The target is a putative gamma-glutamylcyclotransferase from Flavobacteriaceae.

Target sequence: MYIYNVTSNIEDRAHDTWLHWMKTVHIPEVLATGKFLGAKMTKVLAEEGTGHTYSVQYTVASKEILDSYYLEDAPKLRLEGQKLFADQLISFRTELEVVDEFFVHRNTATHHLFTYGTLQEKEVQLGVFSRVLGGYDDTLHGHRISDIKVAGLYPTLEPTQNPKDKIHGKVYVLTDDELKKADFYEGDAYERIEVGLRSGKKAWVYLAR

Starting minibinder sequence: MIKKIKKKFKRKDFASPEALEEAGNEFFDEVLRKYGDRVKTPIDLDFILDFFEGLRKGEATIEIEVEEDE

Structure prediction before any mutation:
Amino acid sequence: MYIYNVTSNIEDRAHDTWLHWMKTVHIPEVLATGKFLGAKMTKVLAEEGTGHTYSVQYTVASKEILDSYYLEDAPKLRLEGQKLFADQLISFRTELEVVDEFFVHRNTATHHLFTYGTLQEKEVQLGVFSRVLGGYDDTLHGHRISDIKVAGLYPTLEPTQNPKDKIHGKVYVLTDDELKKADFYEGDAYERIEVGLRSGKKAWVYLAR
Amino acid sequence: MIKKIKKKFKRKDFASPEALEEAGNEFFDEVLRKYGDRVKTPIDLDFILDFFEGLRKGEATIEIEVEEDE
């Protein structure tokens, strides 16, 4: 993994125009080559003599891909900036090799939960998860809501032999800890199984033991 | 042994701002290709900012220390 780093100084009079062009035209065009995994643009927070200094770091999978960018794309893309900004813009290019990356990881695993009951309610979500969840509509085929209720009150589902049977519900993305909180909320009367949804997603669903 | 490689860039010696910028970048690229991990000058933010300040003033000097095989 490599970083193509471009450090640029832009004169005061051209700064706003250049910054807008960088964000809306140039960086998107560099990414549109399909050779980079992403870009991060940063401003250098230092007092300087003239102008403003920024760094754009493009992530690239290999040195060979970066070399192909230099050969195939860079001359055209660099010329566009020079035509617009001339001597108002100067740049310095460095290559960085990613030796390692370190993150603060907290609840990084993700689980999809298909819901058809009270977990869709915002008040329940606040009580169980301490947040309101963003959810997406989806459909579970080959199942129906059972006519029999858990404790006479709470819904469950059952598989059928008919793929035209379906349940409309919502899918939420949960952390490991949130999935444990959902397990506690559903209690011993429910178990969870993994199912395939109409969308192609695999998701957990709760049903009566 | 340590060798110092110096090159001066004067704005007036170049036909265009692009030619000056590319000459500076190409010089640095050539030093890295020849010496690799034997380049001992850190190419950090202070290095880059000093280079930009020189170019804005009309001339900049790049000085790079390398380890040379005898």
């Amino acid at each position: 993994m490599y970083i193509y780093n471009v450090t640029s100084n832009i004169e005061d009079r051209a700064h706003d125009t250049w910054l807008h062009w960088m964000k809306t035209v140039h960086i998107p065009e560099v990414l549109a080559t399909g050779k980079f995994l992403g870009a991060k643009m940063t401003k250098v927070l230092a007092e300087e003599g003239t102008g403003h200094t920024y760094s754009v770091q493009y992530t690239v999978a290999s040195k060979e891909i970066l070399d192909s960018y230099y050969l195939e794309d860079a001359p055209k893309l660099r010329l566009e900036g020079q035509k617009l900004f001339a001597d108002q813009l100067i740049s310095f290019r460095t290559e960085l090799e990613v030796v390692d990356e370190f993150f603060v990881h907290r609840n990084t695993a993700t689980h999809h939960l298909f819901t058809y009951g009270t977990l869709q309610e915002k008040e329940v979500q606040l009580g169980v998860f301490s947040r309101v969840l963003g959810g997406y509509d989806d459909t579970l085929h080959g199942h129906r809501i059972s006519d029999i209720k858990v404790a006479g009150l709470y819904p469950t589902l059952e598989p059928t032999q008919n793929p035209k049977d379906k349940i409309h519900g919502k899918v939420y993305v949960l952390t490991d800890d949130e999935l444990k909180k959902a397990d506690f909320y559903e209690g011993d009367a429910y178990e969870r199984i993994e199912v395939g949804l109409r969308s192609g997603k695999k998701a957990w669903v709760y049903l009566a033991r | 042994m340590i060798k110092k490689i110096k090159k001066k860039f004067k704005r007036k010696d170049f036909a265009s701002p692009e030619a000056l910028e590319e000459a500076g970048n190409e010089f640095f690229d050539e030093v890295l290709r020849k010496y690799g991990d034997r380049v001992k000058t850190p190419i950090d933010l202070d290095f880059i900012l000093d280079f930009f300040e020189g170019l804005r003033k009309g001339e900049a000097t790049i000085e790079i220390e390398v380890e040379e095989d005898e």

Every structure and change in binding described here is a computational prediction, not an experimental observation.

## Mutant 1: Glu18→Met

Problem: What happens when Glu18→Met removes a charge from the binder's first helix?

Solution: Predicted affinity increases, and the mutant becomes the working design. The starting binder has no reliable placement on the target, whereas this one settles with Met18 against the target's Leu79 and Gln82. A flexible, nonpolar side chain probably suits that leucine better than a carboxylate does.

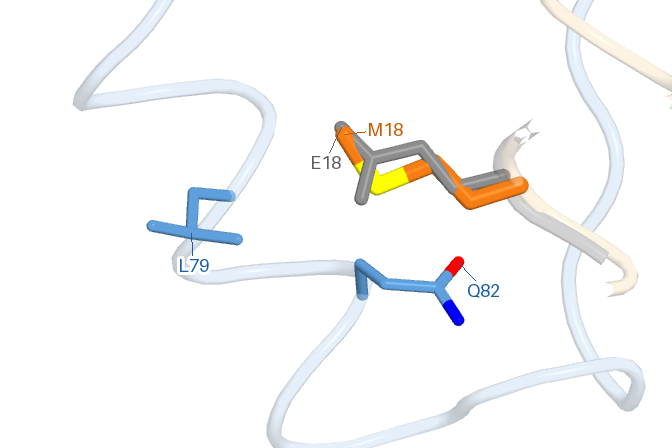
Glu18→Met, with the old side chain in gray, the new one in orange, and target residues Leu79 and Gln82 in blue. Dashes in these pictures mark polar contacts in a single prediction; the description keeps to bonds found in a majority of the models.

## Mutant 2: Phe52→Tyr

Problem: Phe52→Tyr adds a hydroxyl to a ring in the binder's second helix. How does it fare?

Solution: It scores below the working design, so Phe52 stays. Phenylalanine lies across the target's strand residues Thr7, Ser8, Asn9, Ile90, Ser91 and Phe92, but with tyrosine the binder's placement becomes uncertain. The site may lack room for a hydroxyl on the tip of a rigid ring.

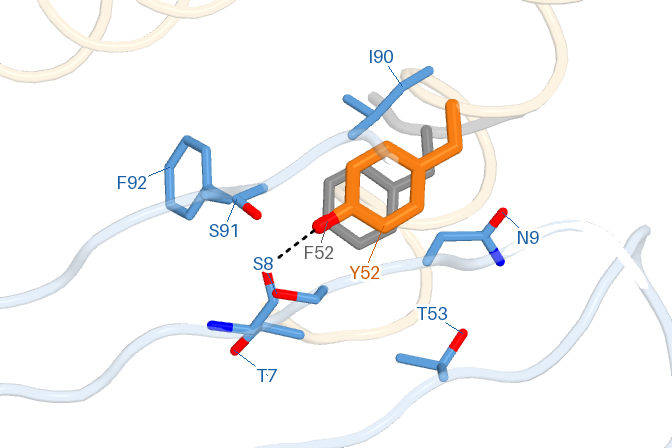
Phe52→Tyr among target residues including Thr7, Asn9, Ile90 and Phe92.

## Mutant 3: Pro17→Leu

Problem: What does Pro17→Leu do at the start of the binder's first helix?

Solution: It brings a predicted gain and is carried forward. Proline touches the target's Asp87, while leucine reaches Ile90 as well. That added hydrophobic packing plausibly explains the gain, even though the binder's Met18 loses touch with the target's Leu79.

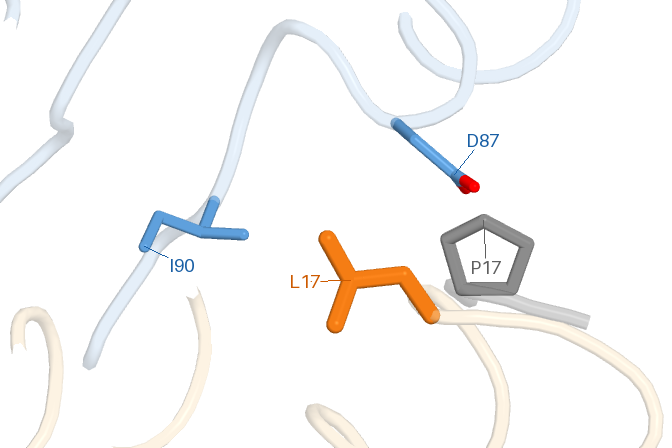
Pro17→Leu beside target residues Asp87 and Ile90.

## Mutant 4: Glu21→Gly

Problem: Glu21→Gly removes a whole side chain from the binder's first helix. What follows?

Solution: The mutant is superior by the score and becomes the working design. Glutamate rests against the target's Ile90 and Ser91 and hydrogen-bonds to the Ser91 backbone, while glycine only grazes them.

Nearby, binder Ser16 now meets target Ala86, binder Leu17 forms a backbone-to-backbone hydrogen bond with that alanine, and binder Met18 reaches target Gly81. In exchange, binder Phe28 leaves target Thr94, and binder Arg56 loses its salt bridge to target Glu11 and its hydrogen bond to the target's Asp87 backbone. Glycine usually destabilizes a helix, but here less bulk may let the start of the helix sit closer.

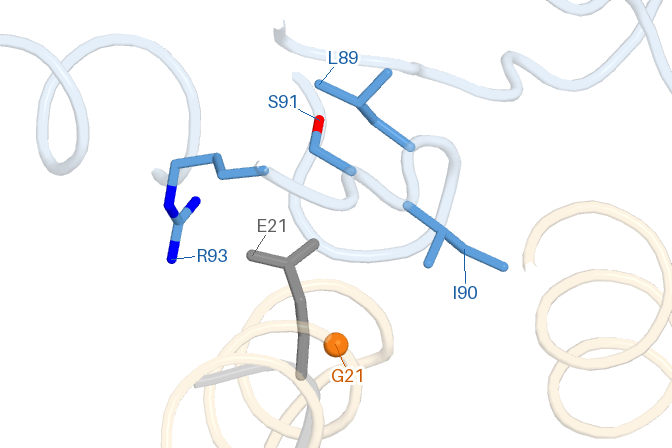
Glu21→Gly facing target residues Leu89, Ile90, Ser91 and Arg93.

## Mutant 5: Met18→Val

Problem: How does the binder respond to the shorter, branched side chain of Met18→Val?

Solution: Predicted affinity is essentially unchanged, and Met18 stays. Valine keeps methionine's contacts with the target's Gln82, Ala86 and Leu89, along with the backbone hydrogen bond to Ala86. It misses the target's Gly81 and Phe85, and binder Arg56 parts from target Thr50, suggesting that those contacts add little.

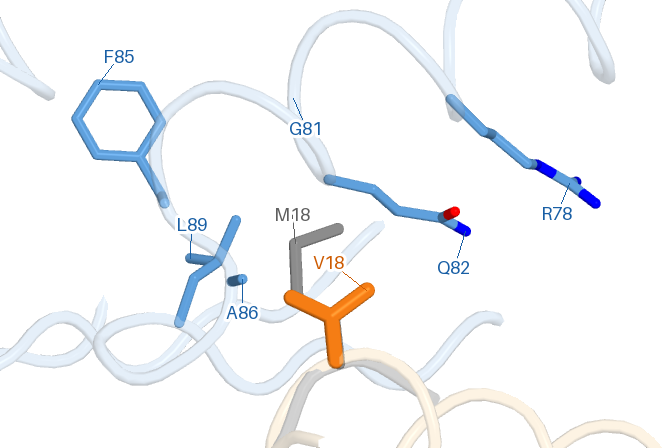
Met18→Val near target residues including Gly81, Gln82, Phe85, Ala86 and Leu89.

## Mutant 6: Ile43→Leu

Problem: Ile43→Leu moves a side-chain branch in a binder loop. What is the effect?

Solution: The result is a predicted loss, so Ile43 remains. Isoleucine sits against the target's Phe92, whereas leucine gives up that ring and merely brushes Thr94. Since the two side chains are equal in size and similarly hydrophobic, shape seems to be what counts.

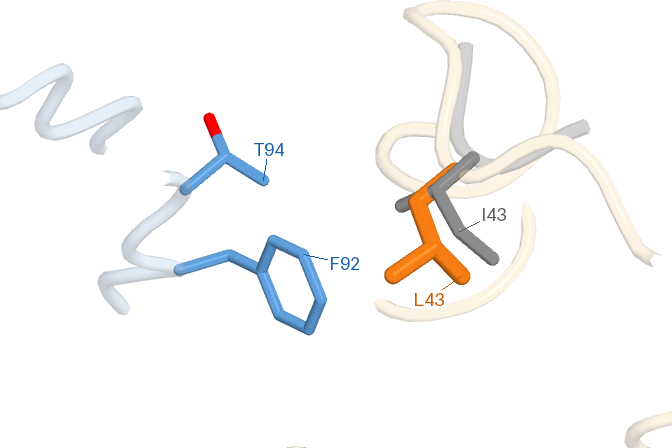
Ile43→Leu with target residues Phe92 and Thr94.

## Mutant 7: Phe52→Asn

Problem: What if Phe52→Asn puts a small amide in the binder's second helix?

Solution: The mutation is predicted to be tolerated, scoring about level with the working design, which keeps Phe52. Of the ring's broad footprint on the target strands, only the Ile90 contact survives. Elsewhere, binder Leu17 picks up target Gln88 and binder Leu49 picks up target Val44, which may compensate.

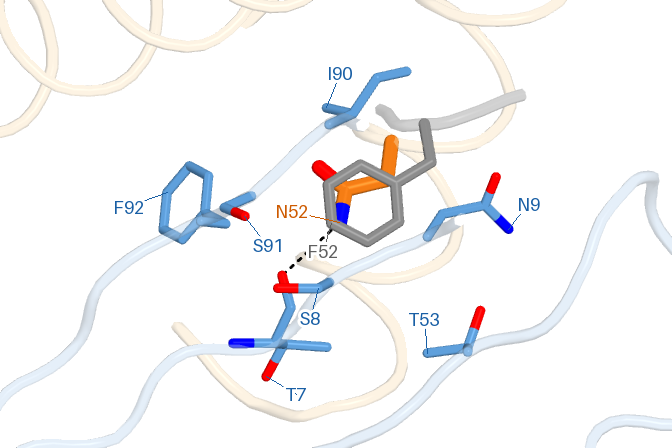
Phe52→Asn among target residues including Thr7, Asn9, Ile90 and Phe92.

## Mutant 8: Arg11→Lys

Problem: Arg11→Lys exchanges one positive side chain for another in a binder loop. Does it matter?

Solution: Predicted affinity decreases, and Arg11 is retained. Arginine forms a salt bridge with the target's Asp87, while lysine finds no lasting partner. Its shorter reach may explain the missing bridge, though that need not be the cause of the lower score.

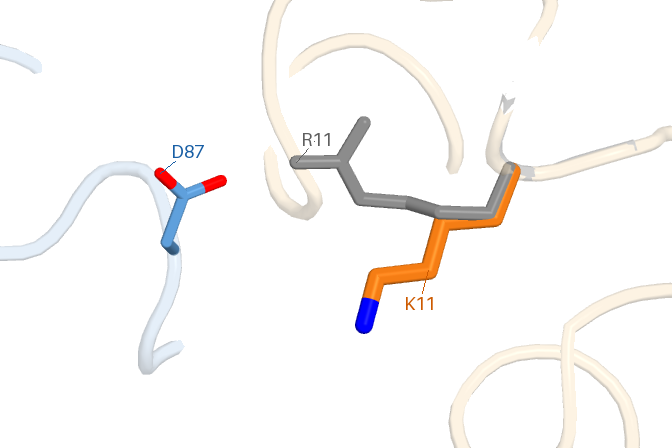
Arg11→Lys and the target's Asp87.

## Mutant 9: Arg11→Asp

Problem: What about reversing the charge at that binder position with Arg11→Asp?

Solution: The mutant scores about the same as the working design and is not adopted. Like lysine, aspartate loses the bridge to the target's Asp87 and makes no consistent contact. The contacts therefore do not explain why the two mutants differ, and the bridge appears dispensable.

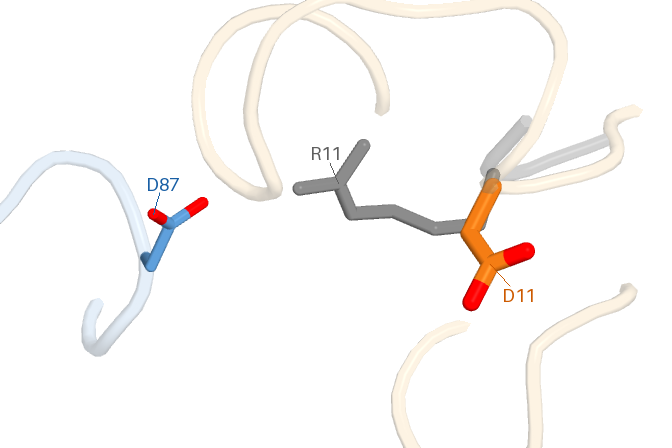
Arg11→Asp and the target's Asp87.

## Mutant 10: Asn25→Trp

Problem: Asn25→Trp places a large aromatic group in the binder's first helix. How does it score?

Solution: It scores far below the working design and is set aside. Asparagine hydrogen-bonds to the target backbone at Ser91 and Arg93 while nestling against Phe92 and Arg93. Tryptophan keeps all of this except the Ser91 bond, and binder Glu22 gains a salt bridge to target Arg78. Such modest changes hardly explain the size of the loss, but a compact amide may fit the exposed strand backbone better than a bulky indole.

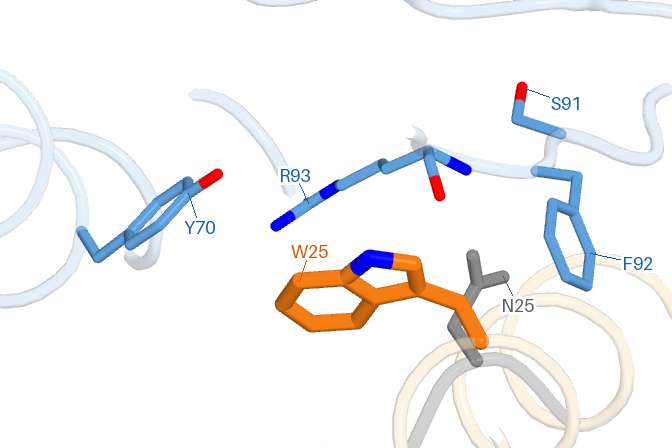
Asn25→Trp with target residues Tyr70, Ser91, Phe92 and Arg93.

## Mutant 11: Ser16→Tyr

Problem: What does Ser16→Tyr do in the loop leading into the binder's first helix?

Solution: It is predicted to be severely damaging, so Ser16 stays. Serine tucks against the target's Ala86, and with tyrosine the binder can no longer be placed with confidence. A large ring may crowd this spot, where the two backbones come close enough to hydrogen-bond.

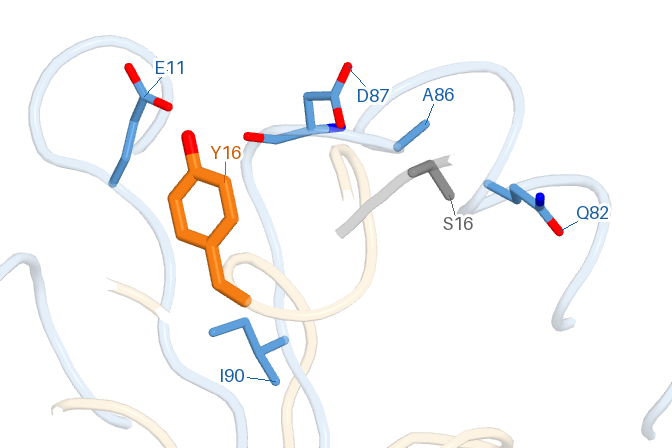
Ser16→Tyr laid onto the working design's pose, with target residues including Gln82, Ala86 and Asp87.

## Mutant 12: Phe28→Val

Problem: Phe28→Val trades a ring in the binder's first helix for a small hydrophobic group. What is the result?

Solution: Predicted affinity increases sharply, and this becomes the working design. Both side chains contact the target's Phe92. With valine, however, binder Asp29 gains a salt bridge to target Arg93, while binder Asn25 loses its hydrogen bond to the target's Ser91 backbone. The smaller residue may let the helix settle more favorably along the strand while still covering Phe92.

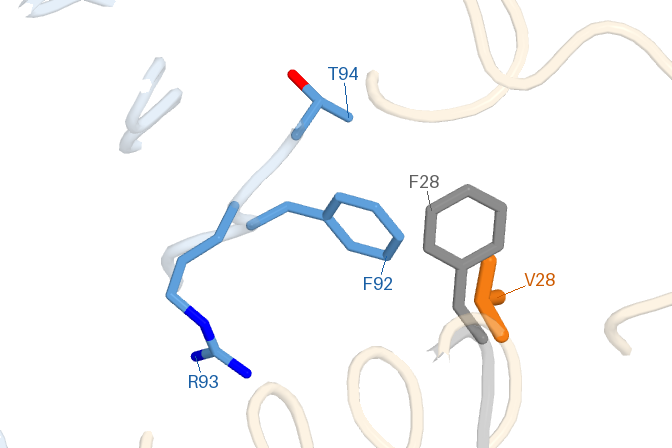
Phe28→Val beside target residues Phe92, Arg93 and Thr94.

## Mutant 13: Phe52→Gln

Problem: How does a longer amide, introduced by Phe52→Gln, behave in the binder's second helix?

Solution: The mutation is predicted to be neutral, and Phe52 remains. Glutamine touches the target's Asn9 and Ile90 and hydrogen-bonds to the backbone of Thr7 and Ile90. These bonds plausibly offset the loss of the ring's wider packing.

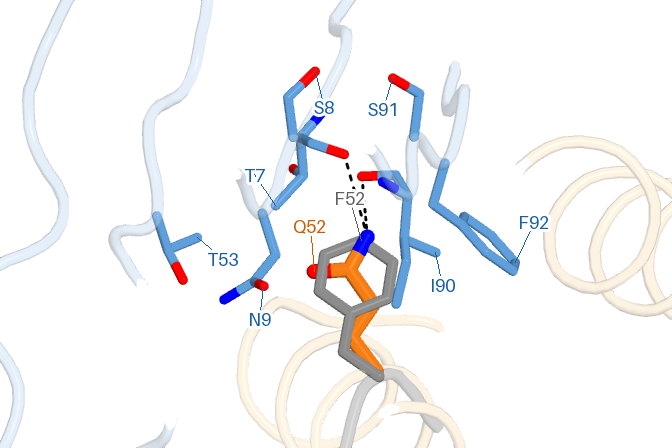
Phe52→Gln among target residues including Thr7, Asn9, Ile90 and Phe92.

## Mutant 14: Asn25→Met

Problem: What happens when Asn25→Met makes this position in the binder's first helix flexible and nonpolar?

Solution: There is a large predicted loss, and the mutation is dropped. In the working design, asparagine hydrogen-bonds to both the backbone and the side chain of the target's Arg93. Methionine lies along the target's Ser91, Phe92 and Arg93 but makes neither bond, so packing alone seems a poor substitute.

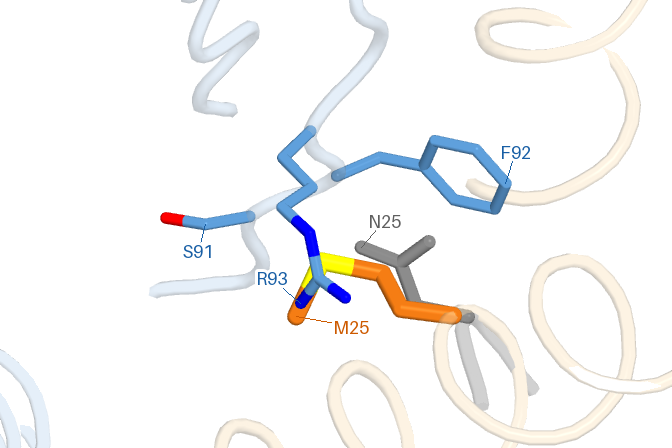
Asn25→Met facing target residues Ser91, Phe92 and Arg93.

## Mutant 15: Asn25→Val

Problem: Asn25→Val puts a nonpolar residue closer to asparagine's size at the same binder position. How does it compare?

Solution: It is inferior to the working design by the score, so Asn25 stays. Valine touches only the target's Phe92, giving up both packing and hydrogen bonds with Arg93. Together with tryptophan and methionine, it suggests that this position needs a side chain that is both compact and polar.

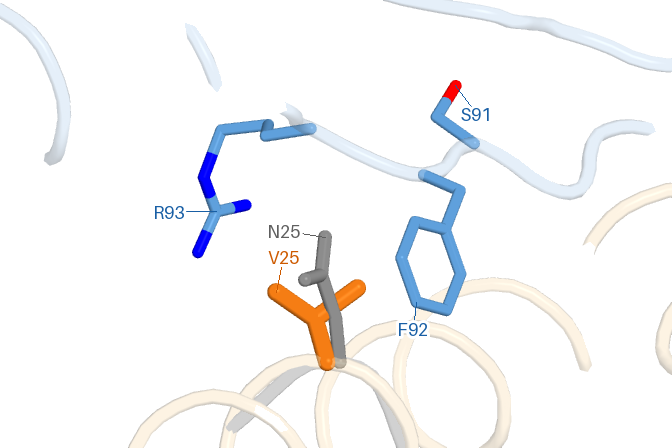
Asn25→Val facing target residues Ser91, Phe92 and Arg93.

## Mutant 16: Glu22→Asp

Problem: What is the effect of shortening an acidic side chain in the binder's first helix with Glu22→Asp?

Solution: Predicted affinity holds steady, and the working design keeps Glu22. Either acid forms a salt bridge with the target's Arg93, whose long, flexible side chain can probably absorb the difference in reach.

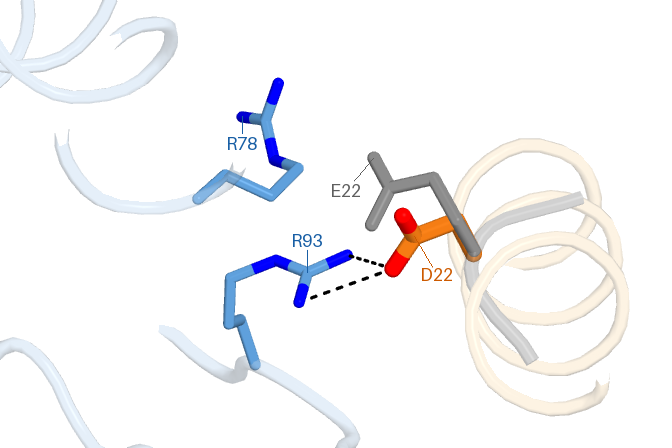
Glu22→Asp with target residues Arg78 and Arg93.

## Mutant 17: Leu45→Lys

Problem: Leu45→Lys adds a positive charge to the binder's second helix. How does it fare?

Solution: The mutation is predicted to be damaging and is not kept. Lysine preserves leucine's contact with the target's Val44, but the salt bridge between binder Asp29 and target Arg93 disappears. That indirect loss may be responsible, as may the cost of placing a charge beside a hydrophobic residue.

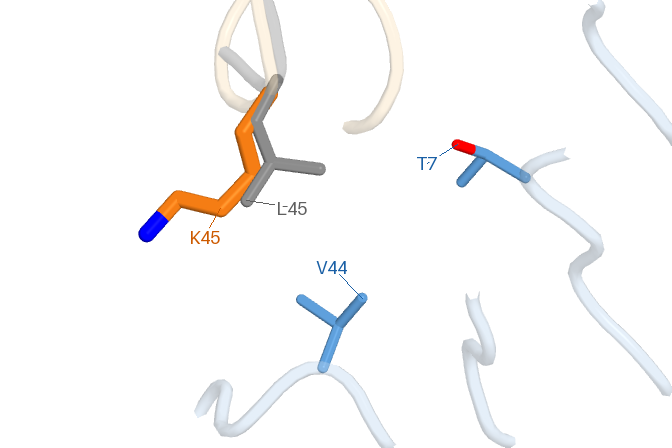
Leu45→Lys near target residues Thr7 and Val44.

## What the target wants

The best design in the series carries Pro17→Leu, Glu18→Met, Glu21→Gly and Phe28→Val. It scores far above the start and has a confidently predicted interface.

Final sequence: MIKKIKKKFKRKDFASLMALGEAGNEFVDEVLRKYGDRVKTPIDLDFILDFFEGLRKGEATIEIEVEEDE

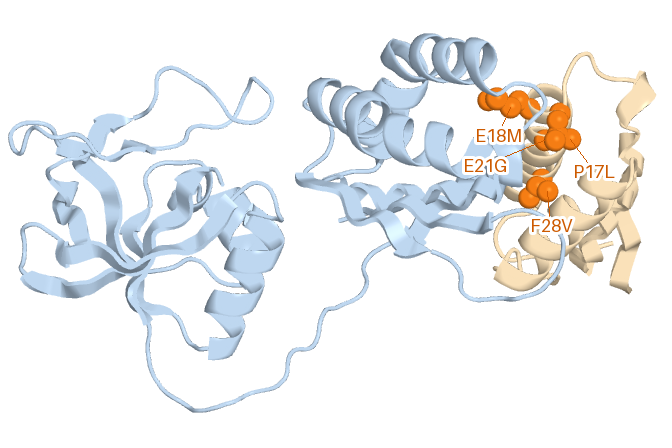
The final complex, with the target in pale blue, the binder in pale orange, and side chains that differ from the start as orange spheres.

The predictions favor a binder that covers the target strand from Ile90 to Arg93 with matching chemistry. The target's Arg93 takes polar partners: hydrogen bonds from binder Asn25, which outscores every replacement tried, and salt bridges from acids at binder positions 22 and 29. The target's Phe92 takes hydrophobic ones, including the binder's Val28 and Ile43, along with Ile48 and Phe51, which are not varied here.

Around the target's Ala86 loop, the predictions favor a binder with a small serine at 16, leucine at 17, methionine or valine at 18, and glycine over glutamate at 21. Binder position 52 is more permissive, accepting phenylalanine, asparagine or glutamine.

In the binder, the predictions argue against large aromatic rings at 16, 25 and 28, nonpolar replacements for Asn25, leucine at 43, tyrosine at 52, and lysine at 11 or 45. Along the face of the first helix, at 21, 25 and 28, they favor compact residues that leave room for the target strand.